# Mutating a minibinder against a cyanobacterial phosphopantetheine–protein transferase

The target was phosphopantetheine–protein transferase from Cyanophyceae.

Target sequence: MSLDTKLASDEIKGLGIDLAYIPWMTKLVEGYDRETLKLLFTAKEIDCCQSSSYPHRDFTVCFATKEAVAKAFGTGITEDIEWNQIEAHLTQDKLTICLHGRANVLAKRATIYLWKARWWHWDEHVLVHALAI

Starting minibinder: DRRSALRDAIEDFRLGQRDAVRRFFRALRRKGIDVSEFFSAFPKVNFGIDAEVKIVEVPDTDDPDDALFKVRFTFGGRYYVTFIFVFFFRI

A model of the two together, with the target as the first chain:
């Protein structure tokens, strides 16, 4: 199925990019217990990342996804959204996005019906693109 | 409390993140890869969108480590803007 045949320019509501550095995320996730990390990540994100063959890369993808989604919404929205309301699912290199709570409400108000995400790992860096449709 | 401890850790992460982004661009330049060229492939490769991509440096900073890059995607006569170096989540 070709993405080009299903997208018109007026369907794109936003685009976000984030570039993140795995060693700094490693310091963060190794420095805190699960209950503290749950302020940033959902329980599902933590479980999936910790069971991964490259846990700290996957944590970095999850974090960069939250930033990319926030940028796709545009300015001034973070006061009503918690980090763990933007959940990344990374399975067999496929990245999907699930919004919860106020983040989901905001998406509906912004007429965003679908999120697409892609990610790259290069050297010690992760790059995430998020597309709001 | 837990929120304050995490806030401090995220601030430290963000400080290191600026340096990491500079290292990334430096590594691209060492390989002879232009930053604009690197990002210009993303809409097509990632989403199948035939879009023009431009990177525009935001002009109003005196600190080269604080320089911001707007990434502009033009698709179907519309354009979309995002930022590589700006962190949207506030603590």
């Amino acid at each position: 199925m070709s993405l080009d045949t299903k997208l018109a320019s007026d369907e794109i509501k936003g685009l976000g990019i984030d570039l993140a550095y795995i060693p700094w995320m490693t310091k963060l996730v190794e420095g805190y217990d699960r209950e503290t990390l749950k302020l940033l990540f959902t329980a599902k994100e933590i479980d999936c990342c910790q069971s991964s063959s490259y846990p700290h890369r996957d944590f970095t993808v999850c974090f960069a996804t939250k930033e990319a989604v926030a940028k796709a919404f545009g300015t001034g929205i973070t006061e009503d959204i918690e980090w763990n309301q933007i959940e990344a699912h990374l399975t067999q290199d496929k990245l999907t996005i699930c919004l919860h709570g106020r983040a989901n409400v905001l998406a509906k108000r912004a007429t965003i019906y679908l999120w697409k995400a892609r990610w790259w790992h290069w050297d010690e860096h992760v790059l995430v693109h998020a597309l709001a449709i | 409390d837990r929120r304050s401890a995490l806030r401090d850790a995220i601030e430290d992460f963000r400080l290191g993140q600026r340096d990491a982004v500079r290292r990334f661009f430096r590594a691209l330049r060492r390989k002879g890869i232009d930053v604009s060229e690197f990002f210009s492939a993303f809409p097509k490769v990632n989403f199948g969108i035939d879009a023009e991509v431009k990177i525009v440096e935001v002009p109003d900073t005196d600190d080269p480590d604080d320089a911001l890059f707007k990434v502009r995607f033009t698709f179907g006569g519309r354009y979309y803007v995002t930022f590589i170096f700006v962190f949207f989540f506030r603590i």

Every structure and every change in binding described here came from computer prediction, and none was measured at the bench.

## Step 1: N46→T + I84→E

The binder's N46, on its second helix, lay against the target's R118 and made hydrogen bonds to R118 and H129. Its loop residue I84 only grazed target L19 and K71.

This variant was a far poorer predicted binder, and the starting design remained the reference, the best so far. No reliable complex emerged. Threonine may have lacked asparagine's reach, or glutamate may have brought an unwelcome charge, but the pair could not be separated.

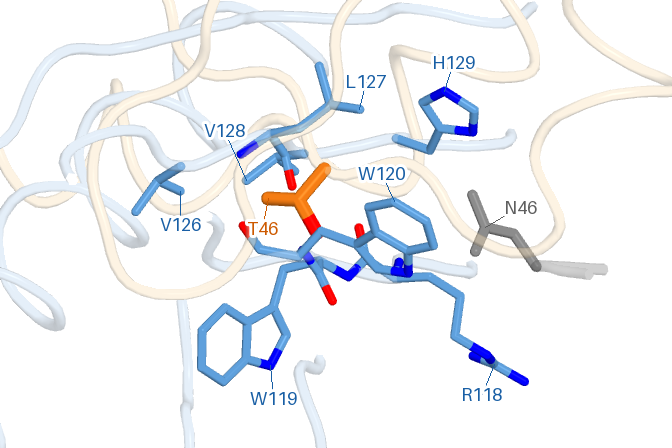
N46→T, with the variant laid onto the earlier pose near target R118, W120 and H129, showing the old side chain in gray, the new one in orange and the target's residues in blue. Throughout, dashed lines are the polar contacts of just the one model drawn; the text goes by what most predictions agree on, which may be fewer bonds.

## Step 2: F13→Y + R14→Y + A20→S + V86→L

On the binder's first helix, F13 rested against target W24, M25 and F63, R14 formed a salt bridge with E67, and A20 touched Y21 while its backbone bonded to H125. In a loop, binder V86 made a backbone hydrogen bond to target K71.

Together these gave a better predicted binder, which became the reference. Y13 stayed against the target's W24 and F63 and added hydrogen bonds to the backbone of L19 and Y21. Y14 hydrogen-bonded to target E67, S20 gained a further bond to target H125, and L86 made only light contact. Notice that all three helix mutations introduced hydroxyls that found partners. That plausibly helped, though no single mutation could claim the credit.

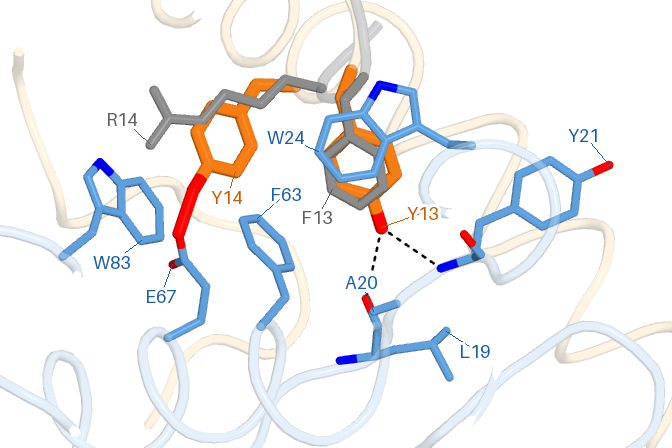
F13→Y and R14→Y, with target L19, Y21, W24, F63 and E67.

## Step 3: P43→F

P43, in the binder's second helix, had no lasting contact with the target.

With phenylalanine, the design was a better predicted binder and took over as the reference. The new ring lay across L15, H129 and L131 on the target's strands, and the binder's nearby F39 and F42 picked up target H129 and W120, respectively. The ring probably covered a largely nonpolar patch that proline had left open. Removing a proline may also have steadied the helix.

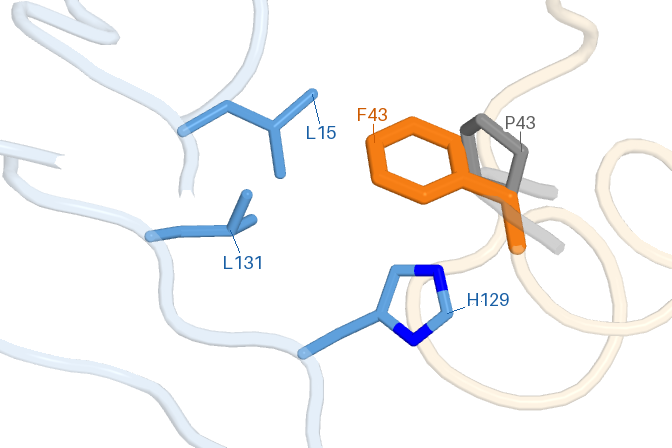
P43→F, with target L15, H129 and L131.

## Step 4: Q17→M + I49→V + F75→Y + Y80→L

The binder's Q17, on the first helix, hydrogen-bonded to the backbone of target L19, and its loop residue I49 brushed S9 and I12. On the binder's strands, F75 touched target S9 and I12, while Y80 lay against I12 and L15 and bonded to the I12 backbone.

The result was a poorer predicted binder, and it was set aside. M17 and L80 could not make the old side-chain hydrogen bonds, V49 lost touch, and Y75 and L80 contacted only target I12. Losing those bonds to the target's backbone was one likely cost.

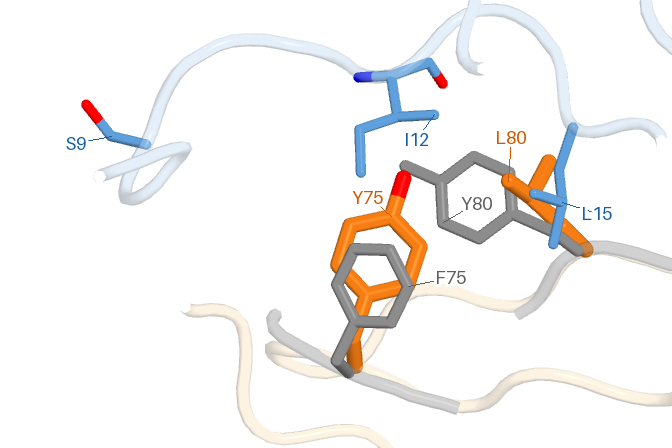
Y80→L and F75→Y, with target S9, I12 and L15.

## Step 5: T82→N

T82, on the binder's third strand, sat against target G16 and I17.

Asparagine made the design a poorer predicted binder. It hydrogen-bonded to the backbone of target L15 and I17 and still touched G16, but it no longer nestled against I17, and the binder's Y80 lost target L15. New hydrogen bonds apparently did not repay the loss of threonine's snug fit.

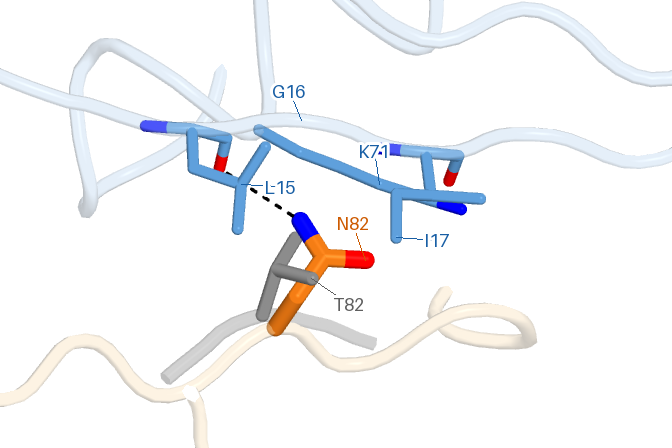
T82→N, with target L15, G16, I17 and K71.

## Step 6: T82→E

Here the same threonine, lying against the target's G16 and I17, became a longer, charged residue.

This too was a poorer predicted binder. E82 merely skimmed target L15, G16 and K71, forming no salt bridge with the lysine. Taken together, the two replacements suggested that this spot suited a compact, β-branched side chain, the kind that also sits comfortably in a strand.

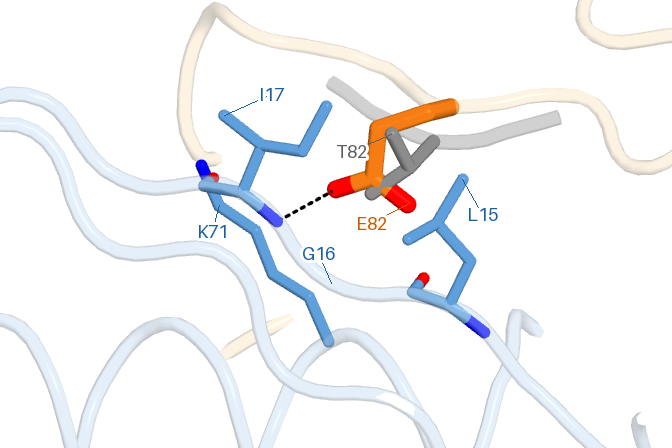
T82→E, with target L15, G16, I17 and K71.

## Step 7: F38→L

F38, on the binder's second helix, leaned on target W120 and L127.

The variant was neither a better nor a poorer predicted binder, so the reference stood. Leucine made no persistent target contact, and the binder's F39 lost target H129. Evidently a visible contact could go at little cost, perhaps because other binder rings still covered W120.

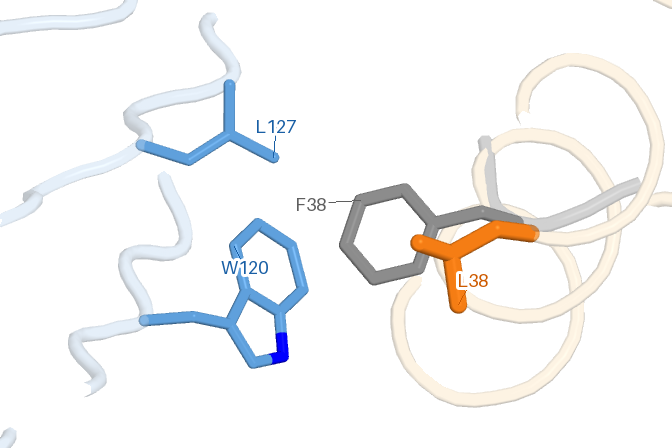
F38→L, with target W120 and L127.

## Step 8: I49→M + F83→Y

The binder's loop residue I49 lightly touched target S9 and I12. F83, on its third strand, bonded to target K71 through its own backbone.

Predicted binding stayed about level, and neither mutation was kept. M49 settled against target I12, with no evident benefit. Y83 preserved the K71 bond, as one would expect of an interaction made by the backbone.

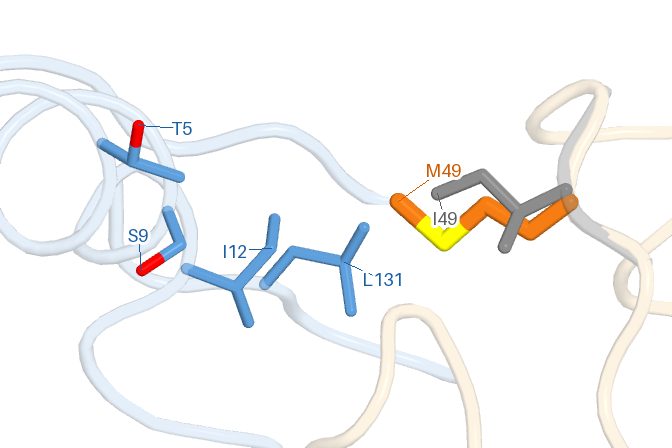
I49→M, with target S9, I12 and L131.

## Step 9: K31→R

K31, on the binder's first helix, lay against target W122.

Arginine gave an equally good predicted binder, and lysine stayed. The W122 contact survived, probably because either long, positively charged side chain can lie along a tryptophan ring.

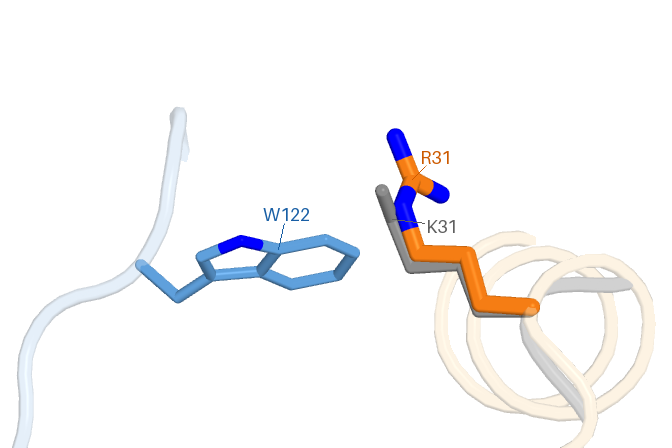
K31→R, with target W122.

## Step 10: L6→F + F24→K + F47→Y + F89→N

On the binder's first helix, L6 touched target L28, L39 and L40, and F24 touched L19, W120, W122 and H125. The binder's F47, on the second helix, covered target K116, R118, H129 and L131. Its loop residue F89 met target E67, A70, I81 and W83.

What came out was a far poorer predicted binder, with no dependable placement on the target. Putting lysine and asparagine where aromatic rings had met largely nonpolar surfaces was a plausible cause, although any of the mutations could have contributed.

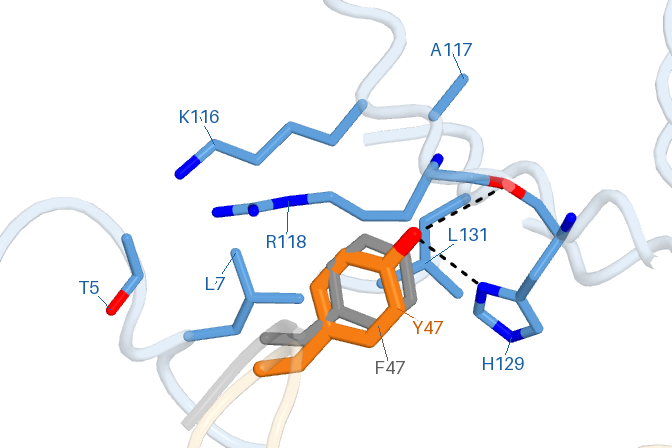
F47→Y, with target K116, R118, H129 and L131.

## Step 11: L6→H + F24→W + F39→W + F75→N

Again the binder's L6 started against target L28, L39 and L40, and its F24 against L19, W120, W122 and H125. Binder F39, on the second helix, touched target L127 and H129, and the strand residue F75 touched target S9 and I12.

This combination was also a far poorer predicted binder, and its position on the target was uncertain. The tryptophans may have been too bulky, or histidine and asparagine too polar. Without a trustworthy structure, those remained guesses.

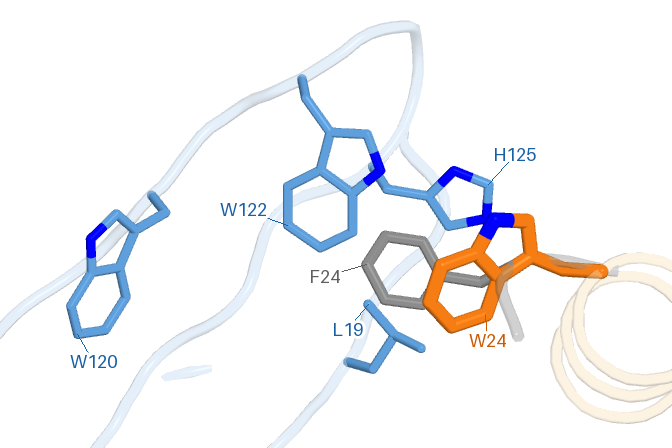
F24→W, with target L19, W120, W122 and H125.

## Step 12: F24→M

Now the binder's F24 changed alone, from its place among target L19, W120, W122 and H125.

The methionine version was a poorer predicted binder. M24 kept target L19 and W122 but lost W120 and H125, and the binder's K31 came away from W122. Being hydrophobic was apparently not enough. Phenylalanine's size and flat shape seemed to suit this aromatic cluster, which also fitted the earlier lysine and tryptophan variants.

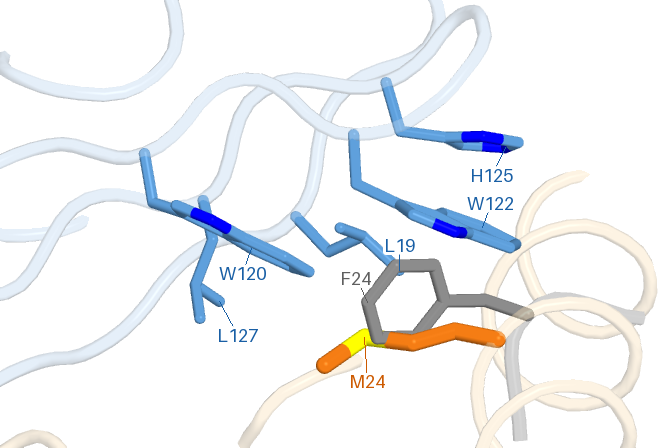
F24→M, with target L19, W120, W122 and H125.

## Step 13: I10→M + F43→R

The binder's I10, on the first helix, contacted target W24 and W83. Its F43, on the second, covered target L15, H129 and L131.

The pair produced a far poorer predicted binder. M10 shifted to target L28, L40 and F63. R43 hydrogen-bonded to target H129 but abandoned both leucines. Given step 3, uncovering those leucines was a likely cost, though methionine may have shared the blame.

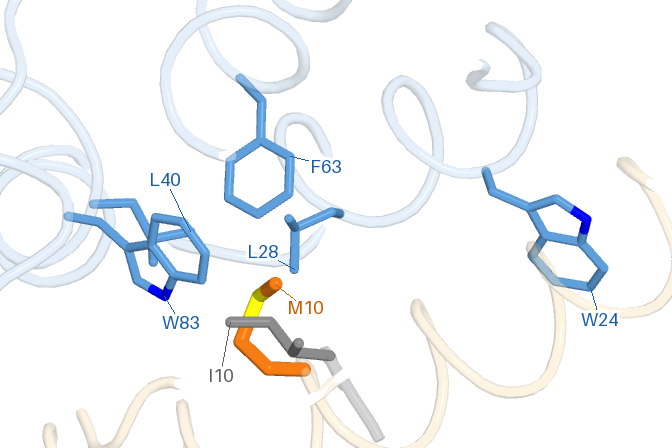
I10→M, with target W24, L28, L40, F63 and W83.

## Step 14: F73→Y + I91→L

F73, on the binder's second strand, touched target L15. I91, at the binder's C-terminus, lay against target E82 and made a backbone hydrogen bond to W83.

This design was a better predicted binder and became the reference. Y73 kept target L15 and reached H129 with a new hydrogen bond. L91 only brushed target W83, while the binder's F89 gained target K66 and E82. The added hydroxyl was an attractive explanation, but it was not tested alone.

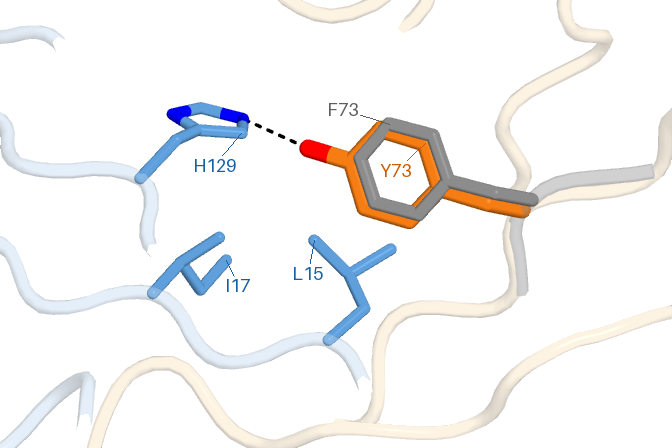
F73→Y, with target L15, I17 and H129.

## Step 15: R2→P + K31→R + F43→L + F47→M

Near the binder's N-terminus, R2 formed a salt bridge with target D33, touched E35 and hydrogen-bonded to T36. Binder K31 lay on target W122. On the binder's second helix, F43 covered target L15, H129 and L131, and F47 covered K116, R118, H129 and L131.

The outcome was a far poorer predicted binder. P2 lost all of arginine's interactions, and L43 retained only target H129. R31 and M47 held their predecessors' contacts, and K31→R had been harmless alone, so suspicion fell mainly on positions 2 and 43.

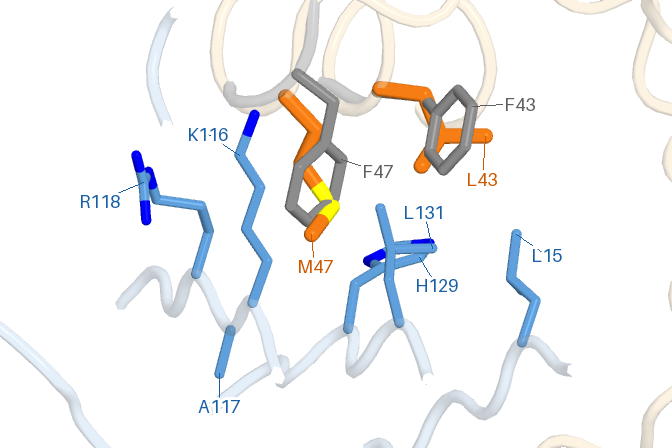
F47→M and F43→L, with target L15, K116, R118, H129 and L131.

## Step 16: Y13→F + F38→M + Y73→F + V81→N

The binder's Y13 touched target W24 and F63 and bonded to the Y21 backbone, while its Y73 touched L15 and bonded to H129. Binder F38 rested on target W120, and V81, on the third strand, grazed target L15.

These mutations made a poorer predicted binder. Both new phenylalanines kept nonpolar contacts but lost the hydrogen bonds. M38 left the target, and N81 stayed marginal. Since losing F38's contacts had cost little in step 7, this supported a role for the hydroxyls, without isolating either.

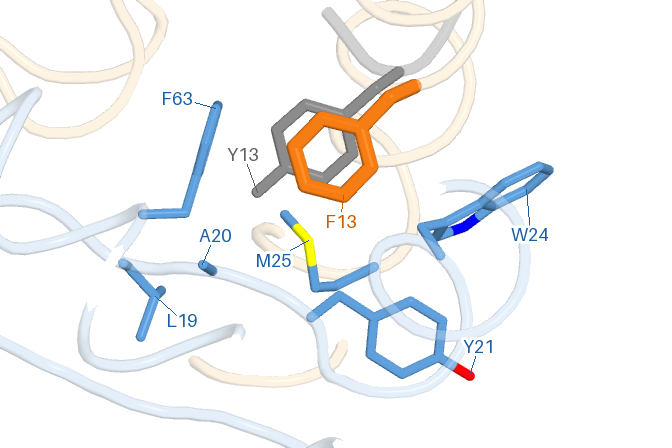
Y13→F, with target Y21, W24, M25 and F63.

## Step 17: L28→V + F38→I + F83→Y + F88→W

On the binder's helices, L28 touched target W122 and F38 touched W120. Binder F83 made its backbone bond to target K71, and the loop residue F88 lay against target A70, K71, T75 and T78.

The variant was about as good a predicted binder as the reference, and was not adopted. V28 and I38 lost contact, Y83 kept its bond, and W88 lay against target A70, G74, T75 and T78. Either these positions were tolerant, or gains and losses cancelled.

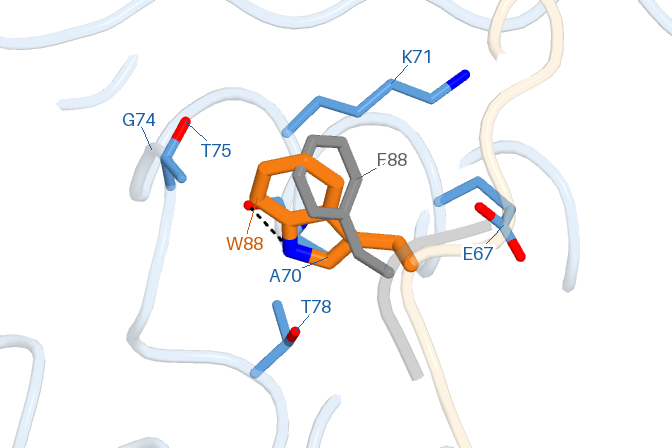
F88→W, with target A70, K71, G74, T75 and T78.

## The best design and what the target favors

The best design came from step 14 and carried F13→Y + R14→Y + A20→S + P43→F + F73→Y + V86→L + I91→L. It was a far better predicted binder than the start, with a confidently modelled interface.

Final sequence: DRRSALRDAIEDYYLGQRDSVRRFFRALRRKGIDVSEFFSAFFKVNFGIDAEVKIVEVPDTDDPDDALFKVRYTFGGRYYVTFIFLFFFRL

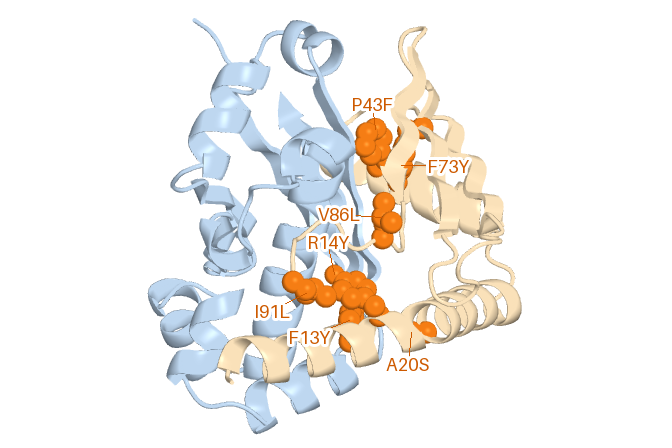
The whole final complex, with the target pale blue, the binder pale orange and the side chains that differ from the start as orange spheres.

So what does this target want? The clearest evidence came from single mutations. The predictions favored phenylalanine at binder position 43, over target L15, H129 and L131, and at position 24, against target L19, W122 and H125. They favored a compact threonine at binder position 82, against target G16 and I17.

With less certainty, they favored binder tyrosines at 13 and 73, combining ring contact with hydrogen bonds to the target's Y21 backbone and H129. The binder's Y14 and S20 arrived alongside Y13, bonding to target E67 and H125. Grouped mutations also argued for keeping the binder's polar contacts from R2, Q17, N46 and Y80, and its nonpolar L6, I10, F39, F47 and F89. Binder positions 31, 38 and 83 looked forgiving of similar side chains.

The predictions discouraged replacing well-seated rings with smaller or charged residues, and giving up close nonpolar contact for a hydrogen bond. They favored adding the hydrogen bond while keeping the ring in place.